A binder for this site must accommodate exposed hydrocarbon and abundant charge at once. The target, a DUF4160 domain-containing protein, presents a loop, a strand and a helix in which leucines and valine lie among acidic and basic side chains. Covering the nonpolar groups is favorable, but any polar group stripped of water in the process needs a new partner. The structures and binding effects described here were computed by models, and experiments might show otherwise.

The target sequence was: MPTIRGFEKKKGFRFFFTSHDRGEEPHIHAEGSGGIMKVLLKDLSVEYSRGLTYSEERKILEIVERNRGFFIEEWRKFFKEK

The starting binder was a nanobody of 122 residues: QVQLQESGGGLVQAGGSLRLSCAASGNLSNVNRTGWYRQAPGKEREFVAGIHRTGFTVYADSVKGRFTISRDNAKNTVYLQMNSLKPEDTAVYYCAVKIDLDGRGYGTYTYWGQGTQVTVSS

The predicted pose of the binder on its target:
Amino acid sequence: MPTIRGFEKKKGFRFFFTSHDRGEEPHIHAEGSGGIMKVLLKDLSVEYSRGLTYSEERKILEIVERNRGFFIEEWRKFFKEK
Amino acid sequence: QVQLQESGGGLVQAGGSLRLSCAASGNLSNVNRTGWYRQAPGKEREFVAGIHRTGFTVYADSVKGRFTISRDNAKNTVYLQMNSLKPEDTAVYYCAVKIDLDGRGYGTYTYWGQGTQVTVSS
């Protein structure tokens, strides 16, 4: 059964990853305003984005960049990766 | 469908500067982001800098404060200004353009340039 690791909302967006993400390149999902975005943590590239304005995409990217180290560390803890 | 041409590489002394250019042509309608990557001999290709369609820029920690990515939409060209160069910046630098694949499960595809050599002597 999938387990969700969610984080406190930031600027109206919920950030999370799930047990289904095991083995993938470290990334974070963001959802809000009826849309969703997947951002790789290594280089902040966007793997997909749906239902978001460019302004919302930029806000998400700014939040992910600011919290990149935290999200990487949380990914490693959740999946027990070094 | 997308063609990329890098230029501006060369040999430079440590502390020097270079400006790389990536000129893009072809079907550029769904560009998600343009980025620079580099690969030194015996190492994996690594991310250097990127500029998202929103104008958001991102840099690898190793180049922050020294490198600046910029975009000239009229020329379909992305630049990497590299200042305060160090021997460890020596690598082949690749331009990459990521496009969105609308209607195909919301994925992306990446086109790569041929690469341009940057050599920084001590």

Residues are numbered sequentially along each chain, without an antibody numbering scheme. At the outset, the binder's CDR1 and framework met the target's loop around Asp43, CDR2 lay against the helix running through Tyr54 and Glu65, and CDR3 reached the strand from Glu47 to Arg50. Each trial made one substitution in the best design so far, called the parent sequence.

The first trial changed histidine 52 to leucine in CDR2, and predicted affinity fell sharply. Histidine had rested against the target's Glu57 and Leu61, whereas leucine touched Val46 and Glu57. The whole pose shifted, rearranging the hydrogen bonds from CDR1 to the target backbone. A purely nonpolar side chain may be a poor neighbor for the glutamate, and the parent sequence was retained.

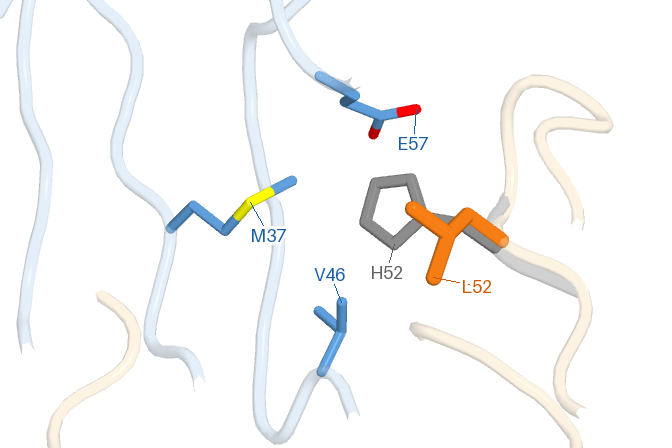
Histidine 52 to leucine near target Met37, Val46 and Glu57, with the old binder laid onto the new pose, the old side chain gray, the new one orange and target residues blue. In every panel, a dashed line is a polar contact in that particular model; the text goes by what most predictions agree on, which may be fewer bonds.

Changing threonine 54 to isoleucine, also in CDR2, was expected to reduce affinity greatly. Threonine had packed against the target's Tyr54 and Arg58, with its backbone hydrogen-bonded to the arginine. The variant could not be placed reliably on the target, so any explanation is tentative, but the larger branched side chain may not have fitted against the helix.

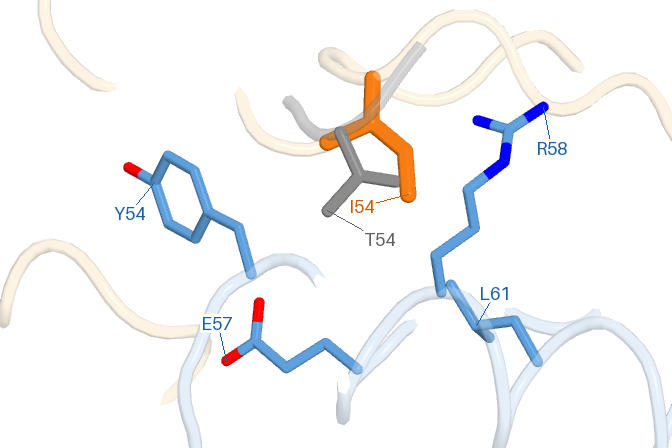
Threonine 54 to isoleucine, with target Tyr54, Glu57, Arg58 and Leu61.

In CDR3, substitution of lysine 98 to histidine lowered predicted affinity. The lysine had formed a salt bridge with the target's Glu47, while histidine made no persistent contact. Being shorter and mostly uncharged at neutral pH, histidine probably could not serve the same carboxylate.

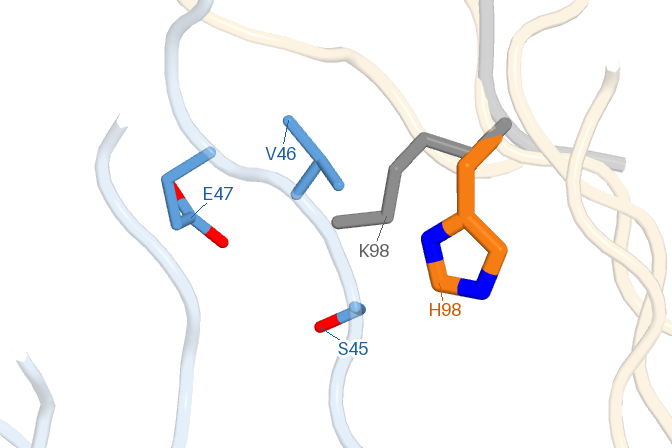
Lysine 98 to histidine, with target Ser45, Val46 and Glu47.

The variant carrying phenylalanine 56 to valine underperformed in silico. The CDR2 ring had spanned the target's Leu44, Leu61, Glu62 and Glu65, but valine reached only Leu61. Even glutamate has methylene groups against which a ring can pack, and the smaller residue presumably left much of this surface uncovered.

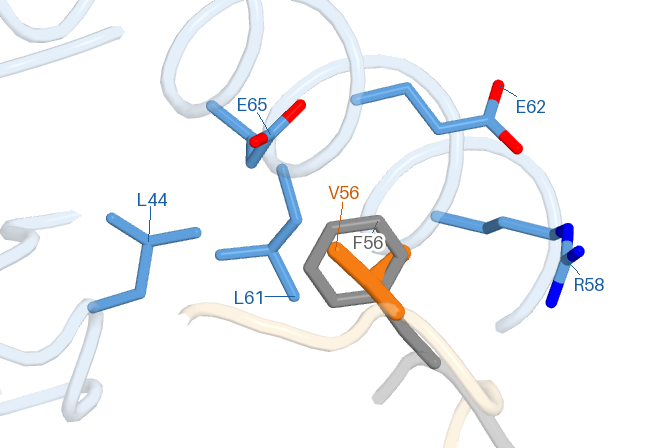
Phenylalanine 56 to valine, with target Leu44, Arg58, Leu61, Glu62 and Glu65.

With tyrosine 106 changed to serine, predicted binding was essentially unchanged. This CDR3 tyrosine had lain against the target's Tyr48 and Arg50, whereas serine only grazed Tyr48. A visible contact evidently need not contribute much. Without a gain, the substitution was not carried forward.

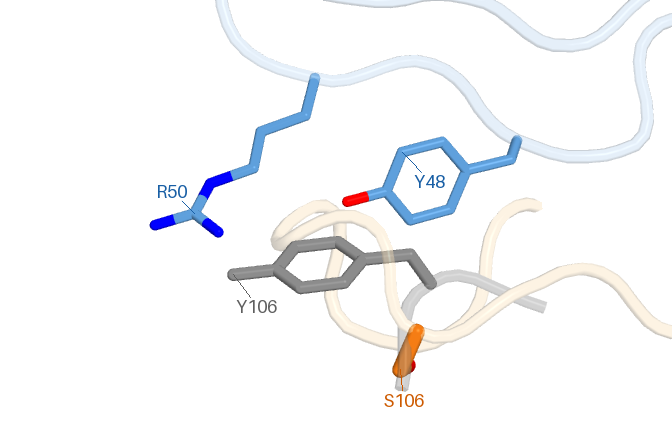
Tyrosine 106 to serine, with target Tyr48 and Arg50.

Predicted affinity was far lower after the substitution of arginine 53 to histidine in CDR2. Arginine had both packed against the target's Tyr54 and formed a salt bridge with Glu57, and no dependable binding arrangement emerged without it. Histidine probably lacked the reach and charge to fill both roles.

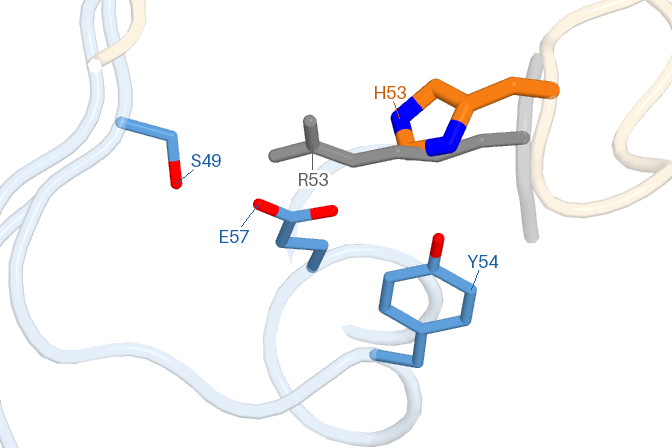
Arginine 53 to histidine, with target Ser49, Tyr54 and Glu57.

Changing asparagine 32 to tyrosine in CDR1 raised predicted affinity. Asparagine had hydrogen-bonded to the backbone of the target's Val46. Tyrosine instead packed against Val46 and Ser49 and bonded to the Ser49 backbone, apparently adding buried surface while still satisfying a polar group. Elsewhere, the binder's His52 and Lys98 gained hydrogen bonds to the target's loop. This variant became the parent sequence.

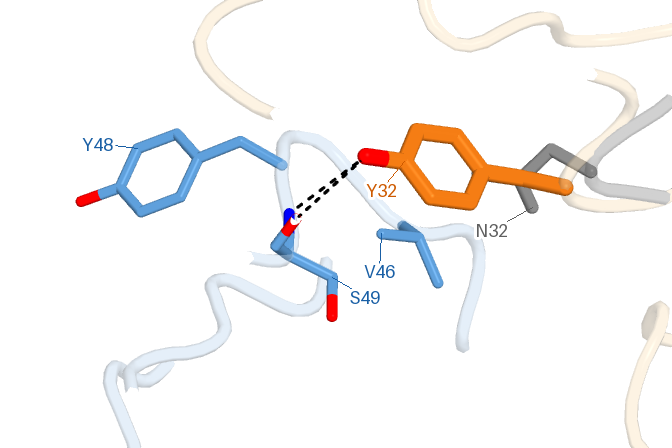
Asparagine 32 to tyrosine, with target Val46, Tyr48 and Ser49.

The substitution of threonine 54 to serine was expected to enhance affinity. Serine kept the packing against the target's Tyr54 and Arg58 and the backbone hydrogen bond to Arg58, giving up only a contact that threonine had recently acquired with Glu57. The contacts alone do not explain the gain, although removing a methyl group may have eased crowding, in keeping with the isoleucine result. Ser54 joined Tyr32 in the parent sequence.

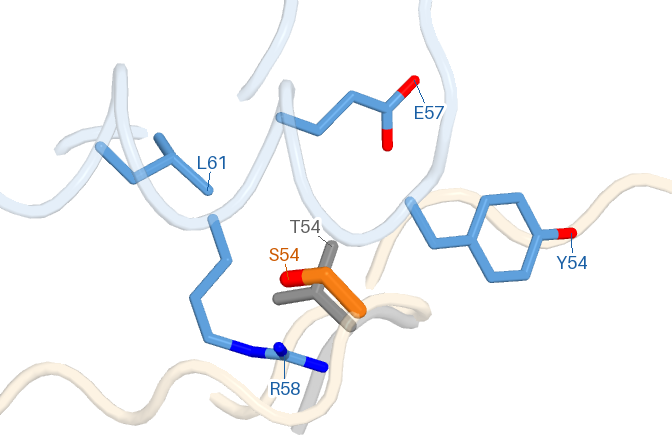
Threonine 54 to serine, with target Tyr54, Glu57, Arg58 and Leu61.

When tyrosine 32 was changed to glutamate, predicted binding was reduced. In this parent sequence the ring covered the target's Val46, Tyr48 and Ser49 and still bonded to the Ser49 backbone. Glutamate retained only the Val46 contact, and several hydrogen bonds elsewhere disappeared. A carboxylate can neither mimic an aromatic face nor donate a hydrogen bond, which may account for the loss.

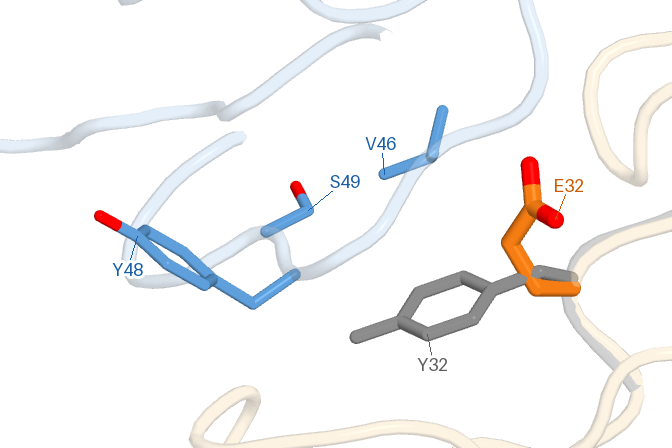
Tyrosine 32 to glutamate, with target Val46, Tyr48 and Ser49.

The substitution of glycine 105 to leucine in CDR3 also lowered predicted affinity. The glycine backbone had hydrogen-bonded to the target's Arg50. Leucine found no lasting partner, and the binder's neighboring Tyr106 lost its contact with that arginine. Glycine may permit a loop conformation or a close approach that a bulky residue obstructs.

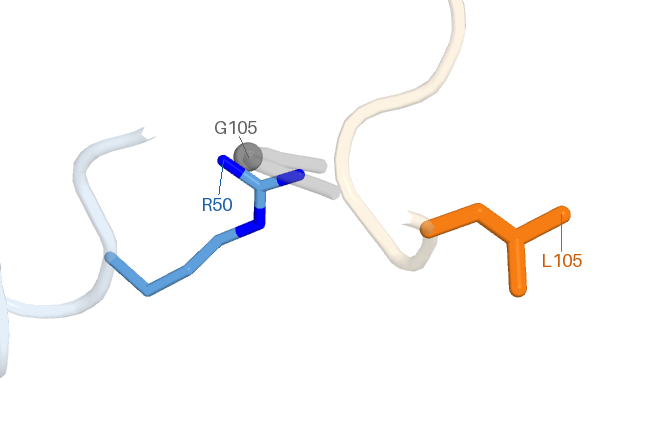
Glycine 105 to leucine near target Arg50, with the old binder laid onto the new pose.

Changing arginine 33 to lysine in CDR1 gave a variant that underperformed in silico. Lysine preserved the hydrogen bond to the backbone of the target's Asp43 and the packing against Ser45, but lost the salt bridge to Asp43. The binder's Tyr32 and Lys98 also lost contacts. Conserving the charge was thus insufficient, perhaps because the geometry of the polar group mattered more.

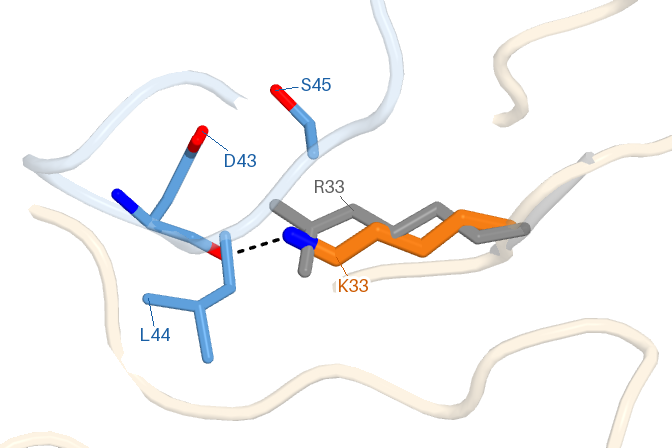
Arginine 33 to lysine, with target Asp43, Leu44 and Ser45.

Predicted affinity dropped steeply with the substitution of serine 54 to proline. Serine's close approach to the target's Tyr54 and Arg58 gave way to an uncertain pose. Proline restricts the backbone and lacks an amide hydrogen, and either property could have distorted this part of CDR2.

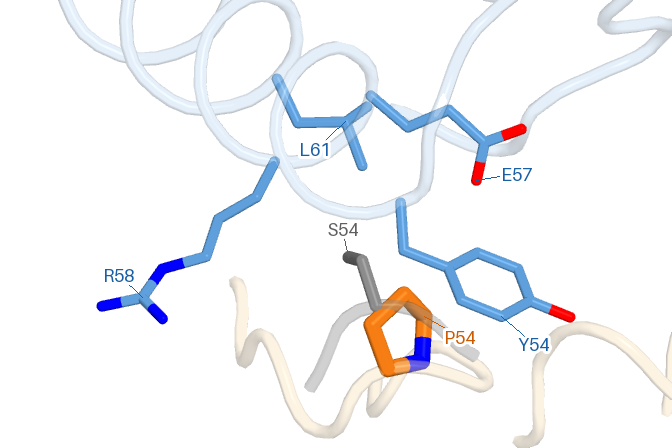
Serine 54 to proline, with target Tyr54, Glu57, Arg58 and Leu61.

Changing phenylalanine 56 to lysine greatly reduced predicted binding. The ring by now touched the target's Arg58 as well as Leu44, Leu61, Glu62 and Glu65, whereas the lysine variant had no convincing placement. Although the nearby glutamates might attract a cation, a flexible charged chain was probably a poor cover for the leucines.

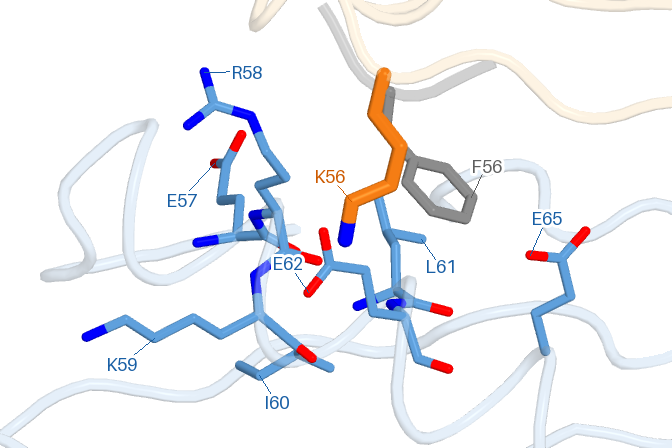
Phenylalanine 56 to lysine, with the variant laid onto the earlier pose beside target Glu57, Arg58, Leu61, Glu62 and Glu65.

The substitution of phenylalanine 56 to tyrosine left predicted affinity about the same. Tyrosine kept the helix contacts and added a hydrogen bond to the target's Glu65, but no longer touched Leu44. These changes may have offset each other, with the aromatic ring supplying most of the benefit in either case. Phenylalanine remained in the parent sequence.

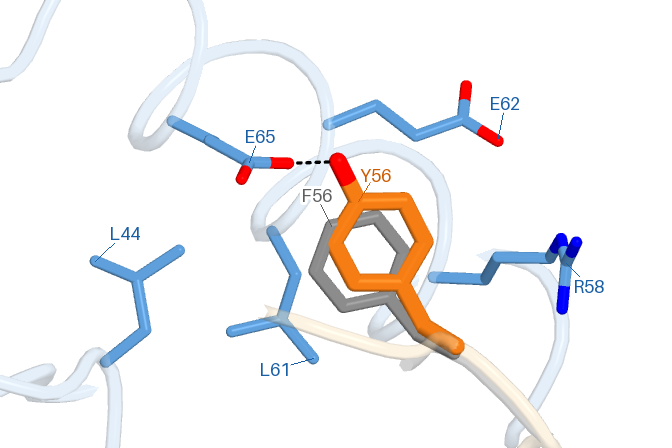
Phenylalanine 56 to tyrosine, with target Leu44, Arg58, Leu61, Glu62 and Glu65.

After arginine 33 was changed to leucine, predicted affinity was much lower. Arginine had engaged both the side chain and the backbone of the target's Asp43, and the variant yielded no trustworthy complex. A leucine side chain cannot form hydrogen bonds, so it may have left polar groups on the target's loop unsatisfied.

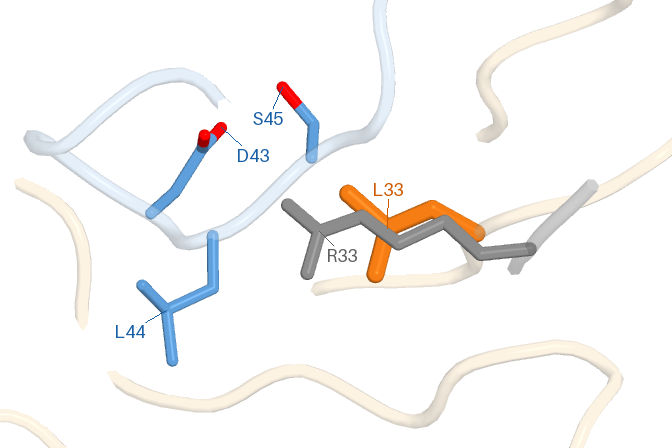
Arginine 33 to leucine, with target Asp43, Leu44 and Ser45.

The variant with arginine 53 changed to asparagine underperformed by a wide margin in silico, and its position on the target was unresolved. A short neutral amide presumably could not replace arginine's combination of packing on the target's Tyr54 and charge pairing with Glu57.

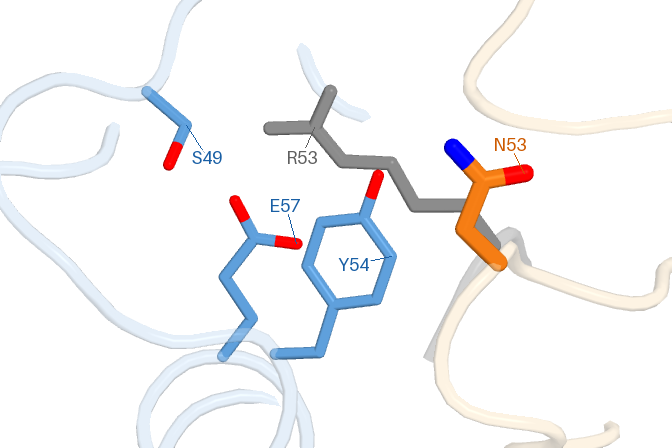
Arginine 53 to asparagine, with the variant laid onto the earlier pose beside target Ser49, Tyr54 and Glu57.

Substitution of arginine 53 to glutamate likewise caused a large fall in predicted affinity. Again no reliable pose was obtained. Besides removing the salt bridge, the change would have placed a negative charge near the target's Glu57, where repulsion was likely.

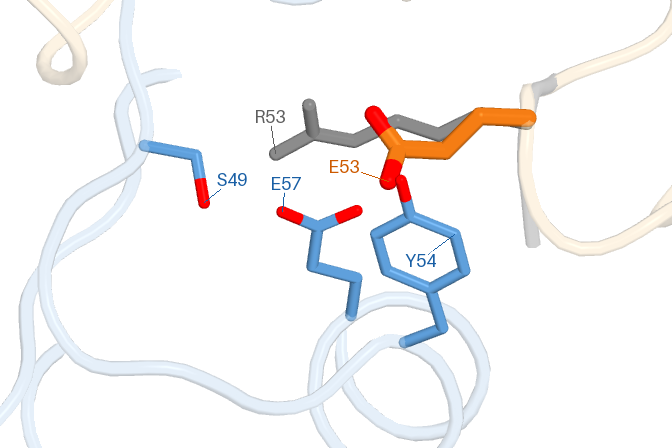
Arginine 53 to glutamate, with the variant laid onto the earlier pose beside target Ser49, Tyr54 and Glu57.

With arginine 33 changed to asparagine, predicted binding was improved. Asparagine gave up the interactions with the target's Asp43, kept the packing against Ser45 and hydrogen-bonded to the Val46 backbone. Meanwhile the binder's Tyr37 packed against Asp43, and His52 exchanged its hydrogen bond to the Leu44 backbone for one to Glu57. Considered alongside lysine and leucine, this suggested that position 33 needed a well-placed hydrogen bond more than a positive charge. Asn33 entered the parent sequence.

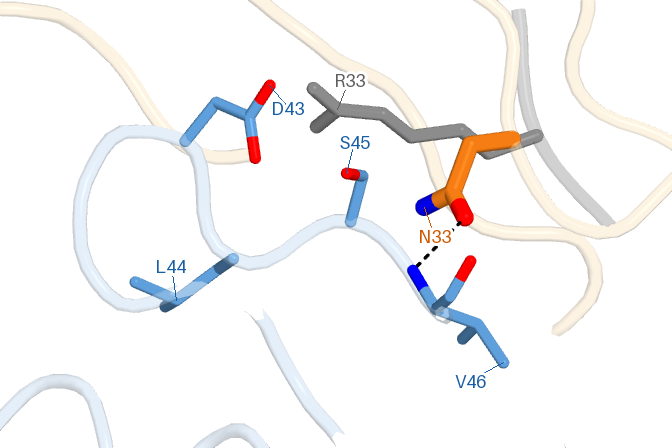
Arginine 33 to asparagine, with target Asp43, Leu44, Ser45 and Val46.

Changing arginine 53 to serine was expected to reduce affinity. Serine still touched the target's Tyr54 but could not form the salt bridge with Glu57, and the binder's Ser54 lost its packing against Arg58. The penalty was milder than for the other replacements here, although the parent sequence differed. All were consistent with a preference for a long cationic side chain.

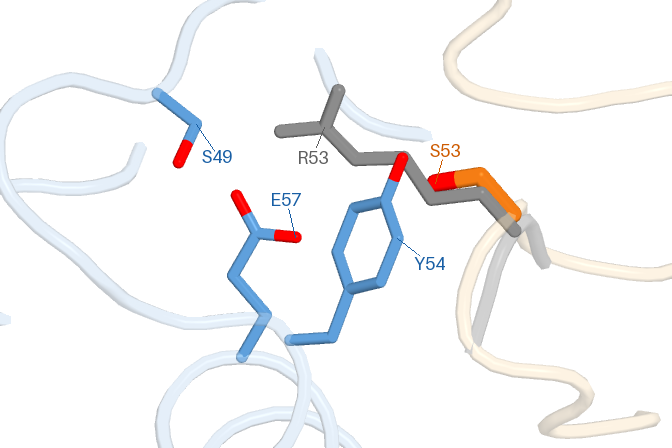
Arginine 53 to serine, with target Ser49, Tyr54 and Glu57.

The best design overall combined asparagine 32 to tyrosine, arginine 33 to asparagine and threonine 54 to serine. Its predicted affinity was far higher than that of the starting nanobody, and its interface was modelled with confidence.

Its sequence was: QVQLQESGGGLVQAGGSLRLSCAASGNLSNVYNTGWYRQAPGKEREFVAGIHRSGFTVYADSVKGRFTISRDNAKNTVYLQMNSLKPEDTAVYYCAVKIDLDGRGYGTYTYWGQGTQVTVSS

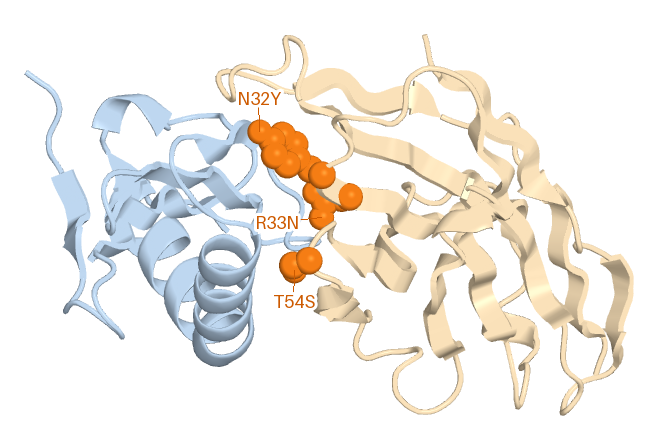
The final complex, with the target pale blue, the binder pale orange and the side chains that differ from the start shown as orange spheres.

Against the target's helix, the predictions favored a CDR2 with histidine at 52 beside Glu57 and Leu61, arginine at 53 to pair with Glu57 and pack on Tyr54, a small serine at 54, and an aromatic ring at 56 over Leu61 and its neighbors. Along the target's loop and strand, they favored binder residues that combined packing with hydrogen bonds to the backbone, namely tyrosine at 32 and asparagine at 33. In CDR3 they favored lysine at 98 opposite the target's Glu47 and glycine at 105, while the ring at 106 appeared dispensable. The binder's Tyr37, Phe47, Val58 and Thr108 also contacted the target but were not varied. The changes to avoid, on these predictions, were leucine at 33, 52 or 105, lysine at 33, glutamate at 32, isoleucine or proline at 54, and loss of the ring at 56 or of the positive charge at 53 or 98.